The binder covered a largely helical surface near the C-terminal end of a putative glycosyl hydrolase, where leucine and phenylalanine side chains lie among charged ones. The target sequence may represent just one domain of that protein.

Target: MNFEEAVDVVLKHEGGYNFDYRDPGGETNYGISKRAYPELDIKSLTKGHAKYLYERDYWVKLKCSGLPSSVRLIVFDCGVNQGVNFATRSLQECLKVKVDGIIGPITLEAAEKFKGNLLEDFALKRLERYFSNRNFDIYGKGWLRRLLSTSII

Starting design, a 68-residue minibinder: MTKEERAEVLLKKMKEKFKEYLKENPGATKKEKIEFRLEAFFEEYDGLPSPEETIEFFKLALSFMRSN

A model of the two together, with the target as the first chain:
């Protein structure tokens, strides 16, 4: 799975322009929030610009092209939905390498050589994080649907 | 009933629903099969009392969905 395929899946989960006054992130468009990008005009954000941000700030930072193809989508989506730092540390925990928050050659080599089911181990890290979230009662079913969808595509 | 036993019961129900779905929908697309299994998961999920039971059911359901 390449970036274009993965970002198309992620964008289906993020939806279009939305302004929910209950959301501390403020305006969103294609899942890109005003809080995360205060200098952007969120309402006029193009899909192409959103894809650029997803590539620069998530796909590249997570080194997804260096991961086994089977886990690229679930790791990328984790970064988008649950945070790059959480996704990186969870991956390193699954691989039993130093949990330093930096995906370097040691982490990538461990992922390549991993002999268990890395996708299932990583999916469980995501699930546990959702259960610990205070907003699980409100958003939990949506988060679980997203997790299952990105685990089986 | 243990969490493992409950999870196996729920998985069996999910498998039975999917088997009947395939009989009734021999032309179902990959997307339609995925959507059905997601809905079947959530039909059983709504009755789960704890995170621990949900984790056990999730593990079984994920393995089933990936193998089919």
């Amino acid at each position: 799975m390449n970036f274009e395929e993965a970002v198309d899946v992620v964008l289906k989960h993020e939806g279009g322009y939305n302004f929910d006054y209950r959301d501390p992130g403020g305006e969103t468009n294609y899942g890109i929030s005003k809080r995360a990008y205060p200098e952007l005009d969120i309402k006029s954000l193009t899909k192409g610009h959103a894809k650029y941000l997803y590539e620069r700030d998530y796909w590249v930072k997570l080194k997804c092209s260096g991961l086994p193809s089977s886990v690229r989508l679930i790791v990328f989506d984790c970064g988008v939905n649950q945070g790059v730092n959480f996704a990186t540390r969870s991956l390193q925990e699954c691989l039993k390498v130093k949990v330093d928050g930096i995906i370097g050659p040691i982490t990538l080599e461990a992922a390549e050589k991993f002999k268990g089911n890395l996708l299932e181990d990583f999916a469980l890290k995501r699930l546990e994080r959702y259960f610990s979230n205070r907003n699980f009662d409100i958003y939990g079913k949506g988060w679980l649907r997203r997790l299952l969808s990105t685990s089986i595509i | 009933m243990t969490k493992e036993e409950r999870a196996e019961v729920l998985l069996k129900k999910m498998k039975e629903k999917f088997k009947e779905y395939l009989k009734e929908n021999p032309g179902a697309t990959k997307k339609e099969k995925i959507e059905f299994r997601l809905e079947a998961f959530f039909e059983e999920y709504d009755g789960l009392p704890s995170p621990e039971e949900t984790i056990e059911f999730f593990k079984l359901a994920l393995s089933f969905m990936r193998s089919n």

Nothing was measured in the lab, so every structure and effect described here was computed. At the start, the binder met the target mainly through helices 2 and 3. Each variant made one change to the best design so far and was compared with it.

The first variant was I34->L, and the predicted verdict was a loss. In binder helix 2, both isoleucine and leucine touched target I152. The contacts did not explain the loss, though the different branching may have altered the fit.

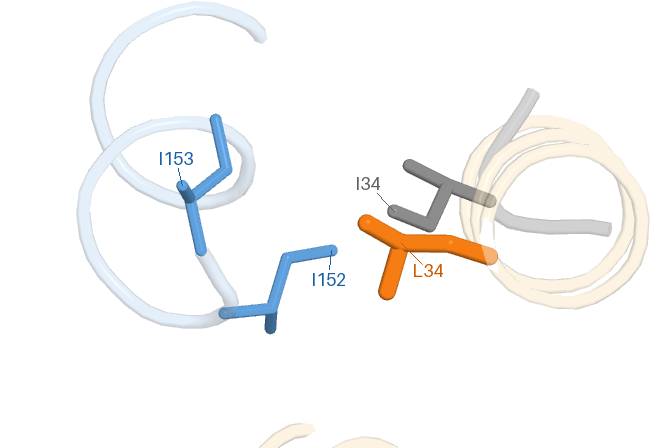
I34->L beside target I152 and I153, with the old side chain gray, the new one orange and target residues blue. The close-ups each come from a single predicted structure, whose polar contacts are dashed; the text follows the consensus of the predictions, so the two can differ.

The M65->K variant was predicted to bind far less avidly than the best design so far. The methionine, in binder helix 3, had rested against target L148 and I152. With lysine the complex could not be modelled reliably, plausibly because a charge suited those nonpolar neighbours poorly.

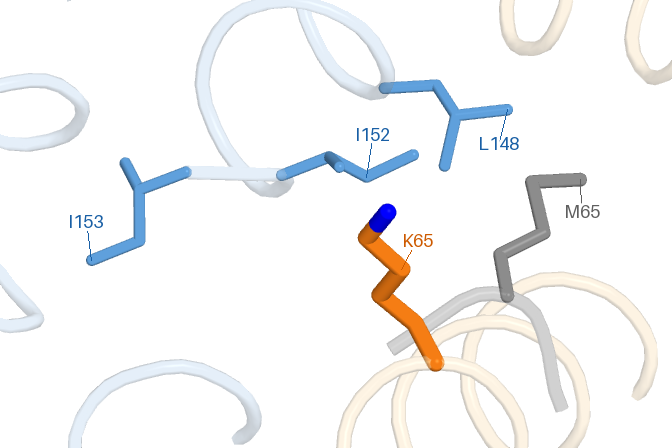
M65->K with target L148, I152 and I153.

When P49->G was introduced, the forecast for binding was improvement. Neither residue in this binder loop touched the target consistently, and binder I55 lost its contact with target L127. The contacts offered no explanation, although glycine may have let the loop settle more comfortably. The change was carried forward.

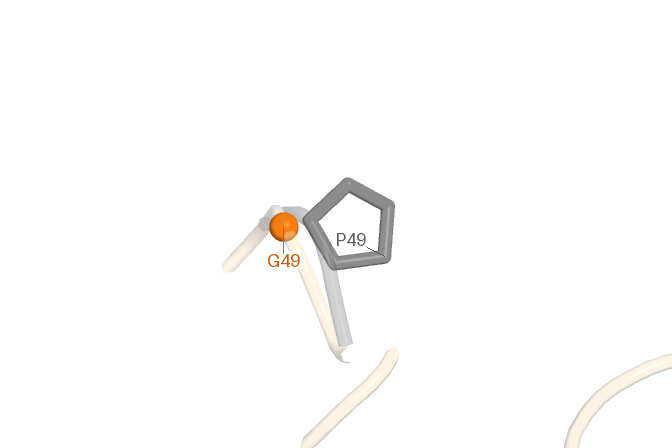
P49->G, with no target residue near enough to draw.

Once M65->K was made again, now alongside G49, the binder was expected to grip far more loosely than the best design so far. As before, a methionine lying against target L148 and I152 gave way to a lysine variant with no trustworthy placement on the target.

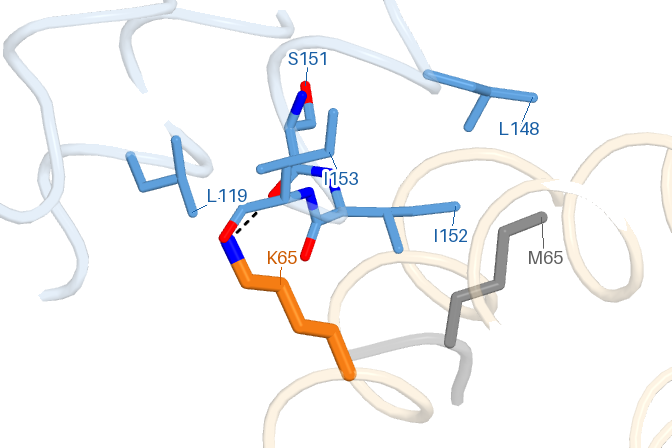
M65->K with target L119, L148, S151, I152 and I153.

Taken alone, M14->F was predicted to weaken binding. This position in binder helix 1 had no lasting contact with the target as either residue. Elsewhere, binder L38 picked up target S149, and binder K31 came near target K12. Repulsion between those lysines may have contributed to the loss.

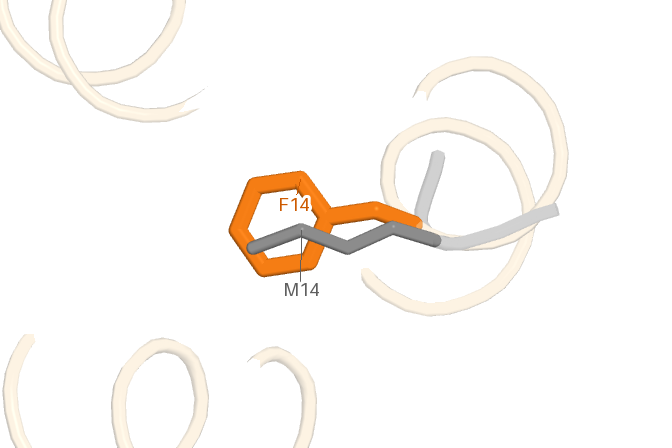
M14->F, with no target residue near enough to draw.

The binder bearing K59->H was modelled as engaging the target far less tightly. The lysine in helix 3 had leaned on target L124, whereas the histidine variant gave no dependable arrangement. A short, rigid ring may have been a poor substitute for a flexible aliphatic chain.

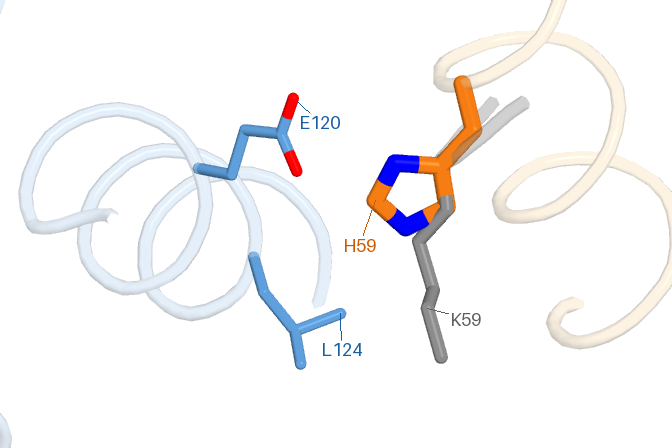
K59->H with target E120 and L124.

For F58->H, the computed verdict was a large loss. The phenylalanine in binder helix 3 had sat among target A123, L124, L127, L147 and L148, and histidine kept only the last three. Binder L62 also left target E120, although binder I55 regained target L127. The smaller, more polar ring probably filled this hydrophobic hollow poorly.

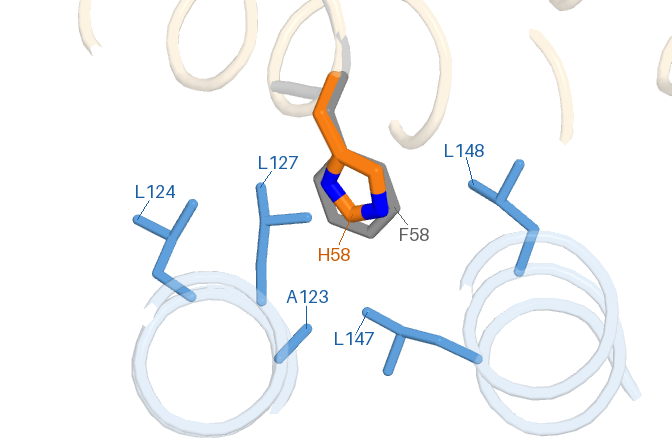
F58->H among target A123, L124, L127, L147 and L148.

The K33->F variant was predicted to bind far more avidly than the best design so far. Neither side chain at this helix 2 position held a contact with the target, but the binder shifted. Its K31 now touched target I152 and formed hydrogen bonds to the backbone of target S149 and I152. Meanwhile binder F41 and F42 left target L148, and binder Y45 left target K141. The benefit was presumably indirect, perhaps arising from altered packing within the binder. F33 joined G49 in all later variants.

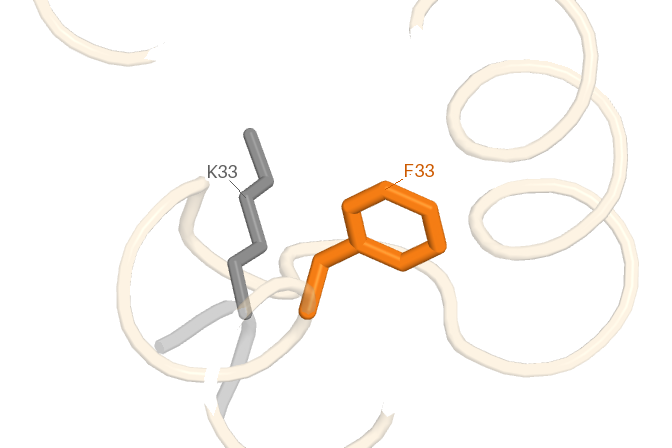
K33->F, with no target residue near enough to draw.

With P51->A introduced, the forecast was essentially no change in binding. Alanine in binder helix 3 touched target F131 as proline had, suggesting that a small nonpolar group was enough. Binder L48 lost target D137 without apparent cost. Proline was retained.

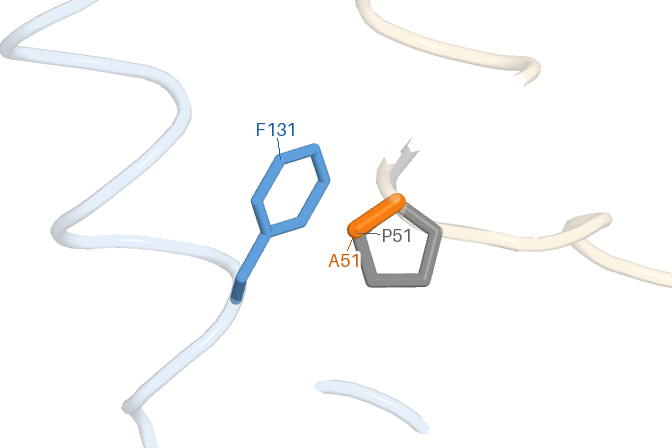
P51->A beside target F131.

Once L48->A was made, the predicted grip was looser than that of the best design so far. From the binder loop, leucine had reached target F136, D137, G140 and K141, while alanine reached only F136. The larger side chain probably mattered because it covered more of this patch.

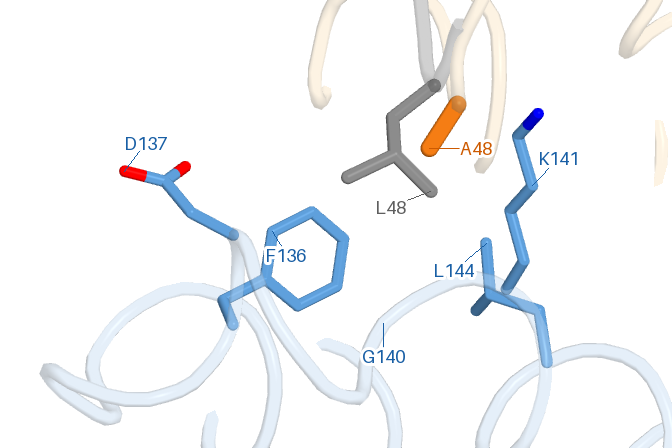
L48->A with target F136, D137, G140, K141 and L144.

On its own, M65->L was expected to bind less tightly. Leucine still met target I152, but binder I34 lost that residue and binder K31 lost both backbone hydrogen bonds. Together with the lysine results, this suggested that the site preferred a side chain that was both uncharged and unbranched.

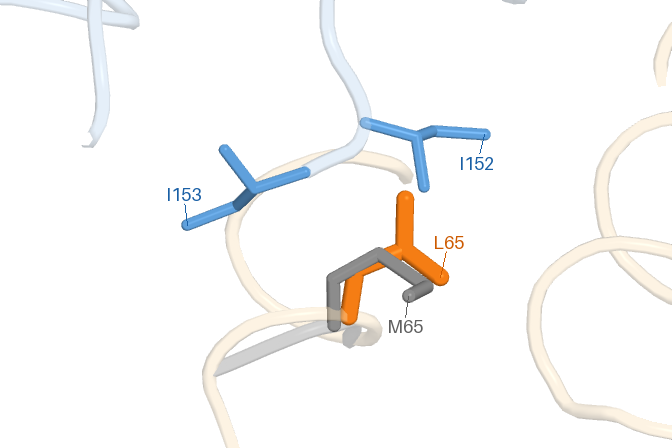
M65->L beside target I152 and I153.

The binder bearing L62->M was predicted to engage about as tightly as the best design so far. In helix 3, leucine had touched target L119, E120 and S151, and methionine traded L119 for A123. Binder K31 again lost its backbone hydrogen bonds, so their loss did not always bring a penalty. Leucine stayed.

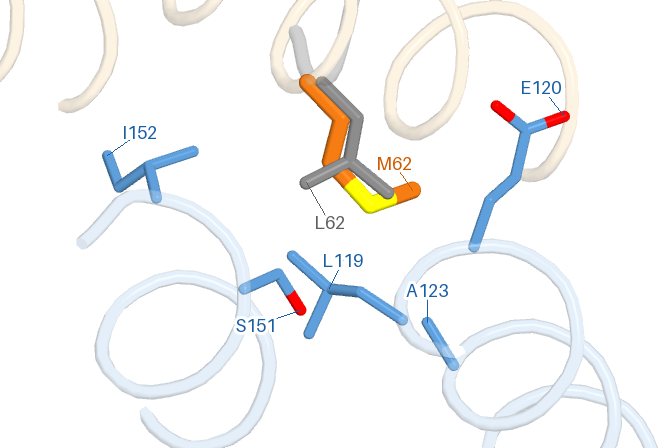
L62->M with target L119, E120, A123, S151 and I152.

For K59->R, the computed verdict was neutral. In the shifted binder, lysine lay against target E120 and L124. Arginine instead formed a salt bridge with E120, which may have merely offset the lost packing. The change was not kept.

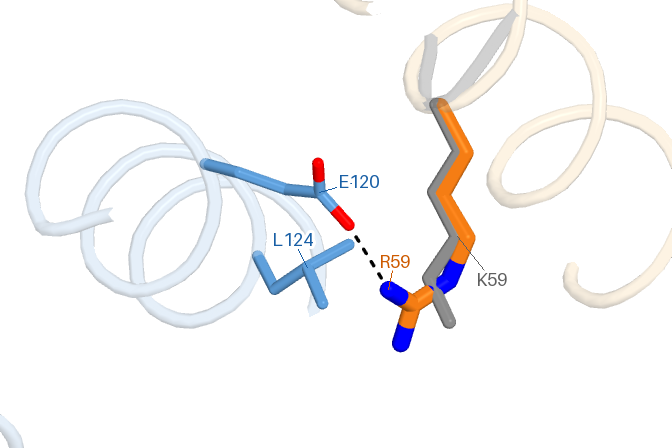
K59->R with target E120 and L124.

The F42->D variant was predicted to bind far less avidly. The phenylalanine in binder helix 2 had spread across target K141, L144 and R145. Aspartate kept K141 and made a salt bridge with R145, but lost L144. Binder F57 also left target L148, and binder K31 lost its backbone hydrogen bonds. Despite the positive charges nearby, an ion pair apparently could not replace a ring covering the leucine and the nonpolar stems of lysine and arginine.

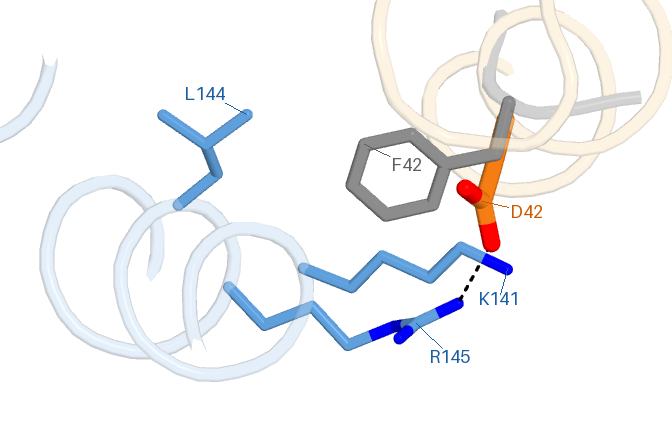
F42->D with target K141, L144 and R145.

When K59->L was introduced, binding was forecast to stay about the same. Leucine touched target E120 and L124 just as lysine had, while binder L48 lost target D137. A positive charge therefore seemed unnecessary, and the tolerated residues all offered an aliphatic stretch that histidine lacked, although histidine had been tried before the binder shifted. Lysine remained.

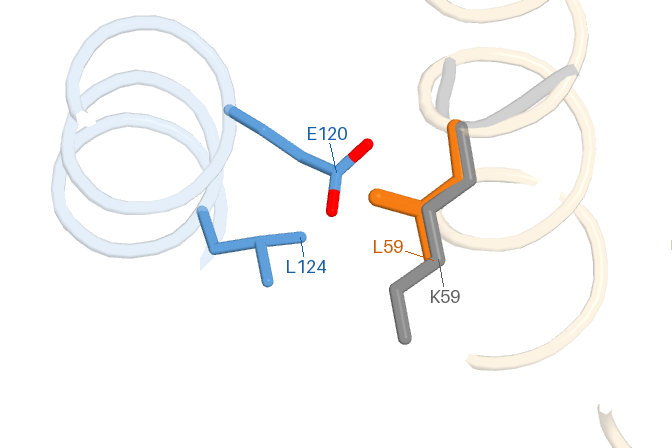
K59->L with target E120 and L124.

Once I34->L was made in the design carrying G49 and F33, the predicted grip roughly matched that of the best design so far. Isoleucine had touched target L148 and I152, and leucine kept only I152. The contacts did not show why a change that was costly earlier was now tolerated. It was not carried forward.

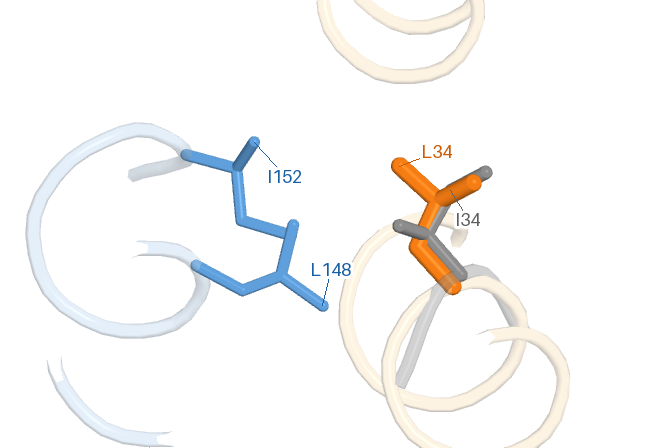
I34->L beside target L148 and I152.

Taken alone, L38->P was expected to bind far less tightly. The leucine in binder helix 2 had lain against target R145 and L148, and proline kept only R145. The binder moved, its K31 losing the hydrogen bond to target I152 and its L48 leaving target D137 and G140, though its F58 gained target A123. Proline cannot donate a backbone hydrogen bond, so it probably distorted the helix as well as removing hydrophobic contact.

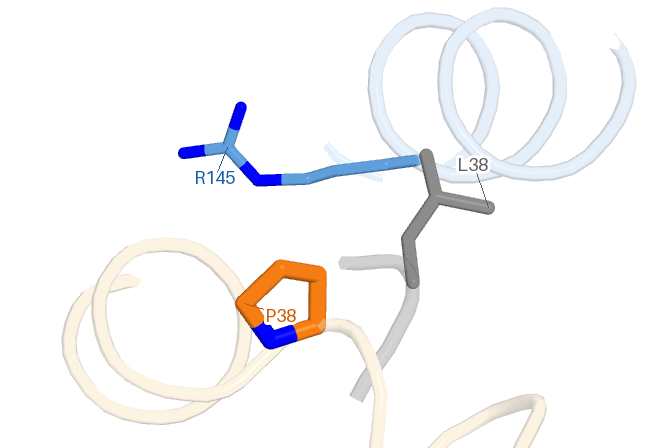
L38->P near target R145, with the old binder laid onto the new pose.

The binder bearing L62->K was modelled as engaging far less tightly. Lysine gave up leucine's contacts with target L119, E120 and S151 for a hydrogen bond to target N117. Binder K31 lost its hold on target S149 and I152. New contacts from binder T54 to target L127 and from binder K59 to target E120, the latter a salt bridge, did not compensate. Since methionine had been tolerated, the site appeared to need nonpolar bulk.

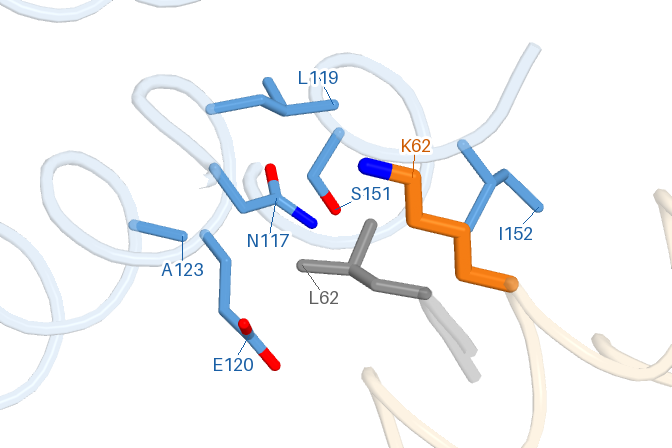
L62->K with target N117, L119, E120, A123, S151 and I152.

For R66->E, the predicted verdict was neutral. The arginine in binder helix 3 had formed a salt bridge with target E120, and glutamate instead made a hydrogen bond to target N117. This position seemed able to exchange one polar partner for another. Arginine was kept.

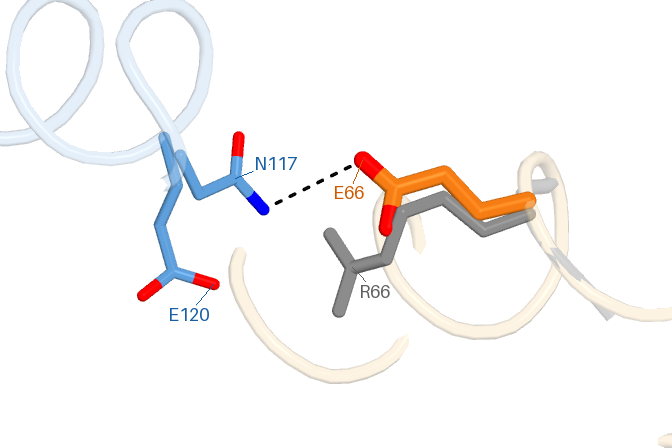
R66->E with target N117 and E120.

The best design overall carried P49->G and K33->F. It was predicted to bind far better than the starting design, with a confidently modelled interface, although neither changed residue held a contact with the target.

Final design: MTKEERAEVLLKKMKEKFKEYLKENPGATKKEFIEFRLEAFFEEYDGLGSPEETIEFFKLALSFMRSN

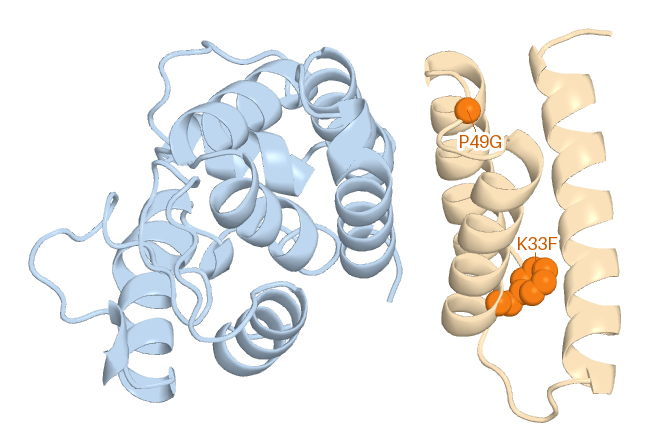
The final complex, with the target pale blue, the binder pale orange and the side chains that differ from the start as orange spheres.

The predictions favored a binder that covered this target's nonpolar surface with well-fitted hydrophobic side chains. The interface rested on binder F58 among target L127, L144, L147 and L148, binder F42 across target K141, L144 and R145, and binder L38 against target R145 and L148. Around them, the binder did best with leucine at 48 near target F136, leucine or methionine at 62 near target S151, and methionine at 65 against target I152. Away from direct contact, glycine at 49 and phenylalanine at 33 were favored.

There was more freedom at binder positions 51 (proline or alanine), 59 (lysine, arginine or leucine) and 66 (arginine or glutamate), while isoleucine was the safer choice at 34. The predictions argued against aspartate at 42, lysine at 62 or 65, histidine at 58 or 59 and proline at 38, and less strongly against alanine at 48, leucine at 65 and phenylalanine at 14. At 42 and 62, a new salt bridge or hydrogen bond did not repay the predicted cost of giving up hydrophobic packing.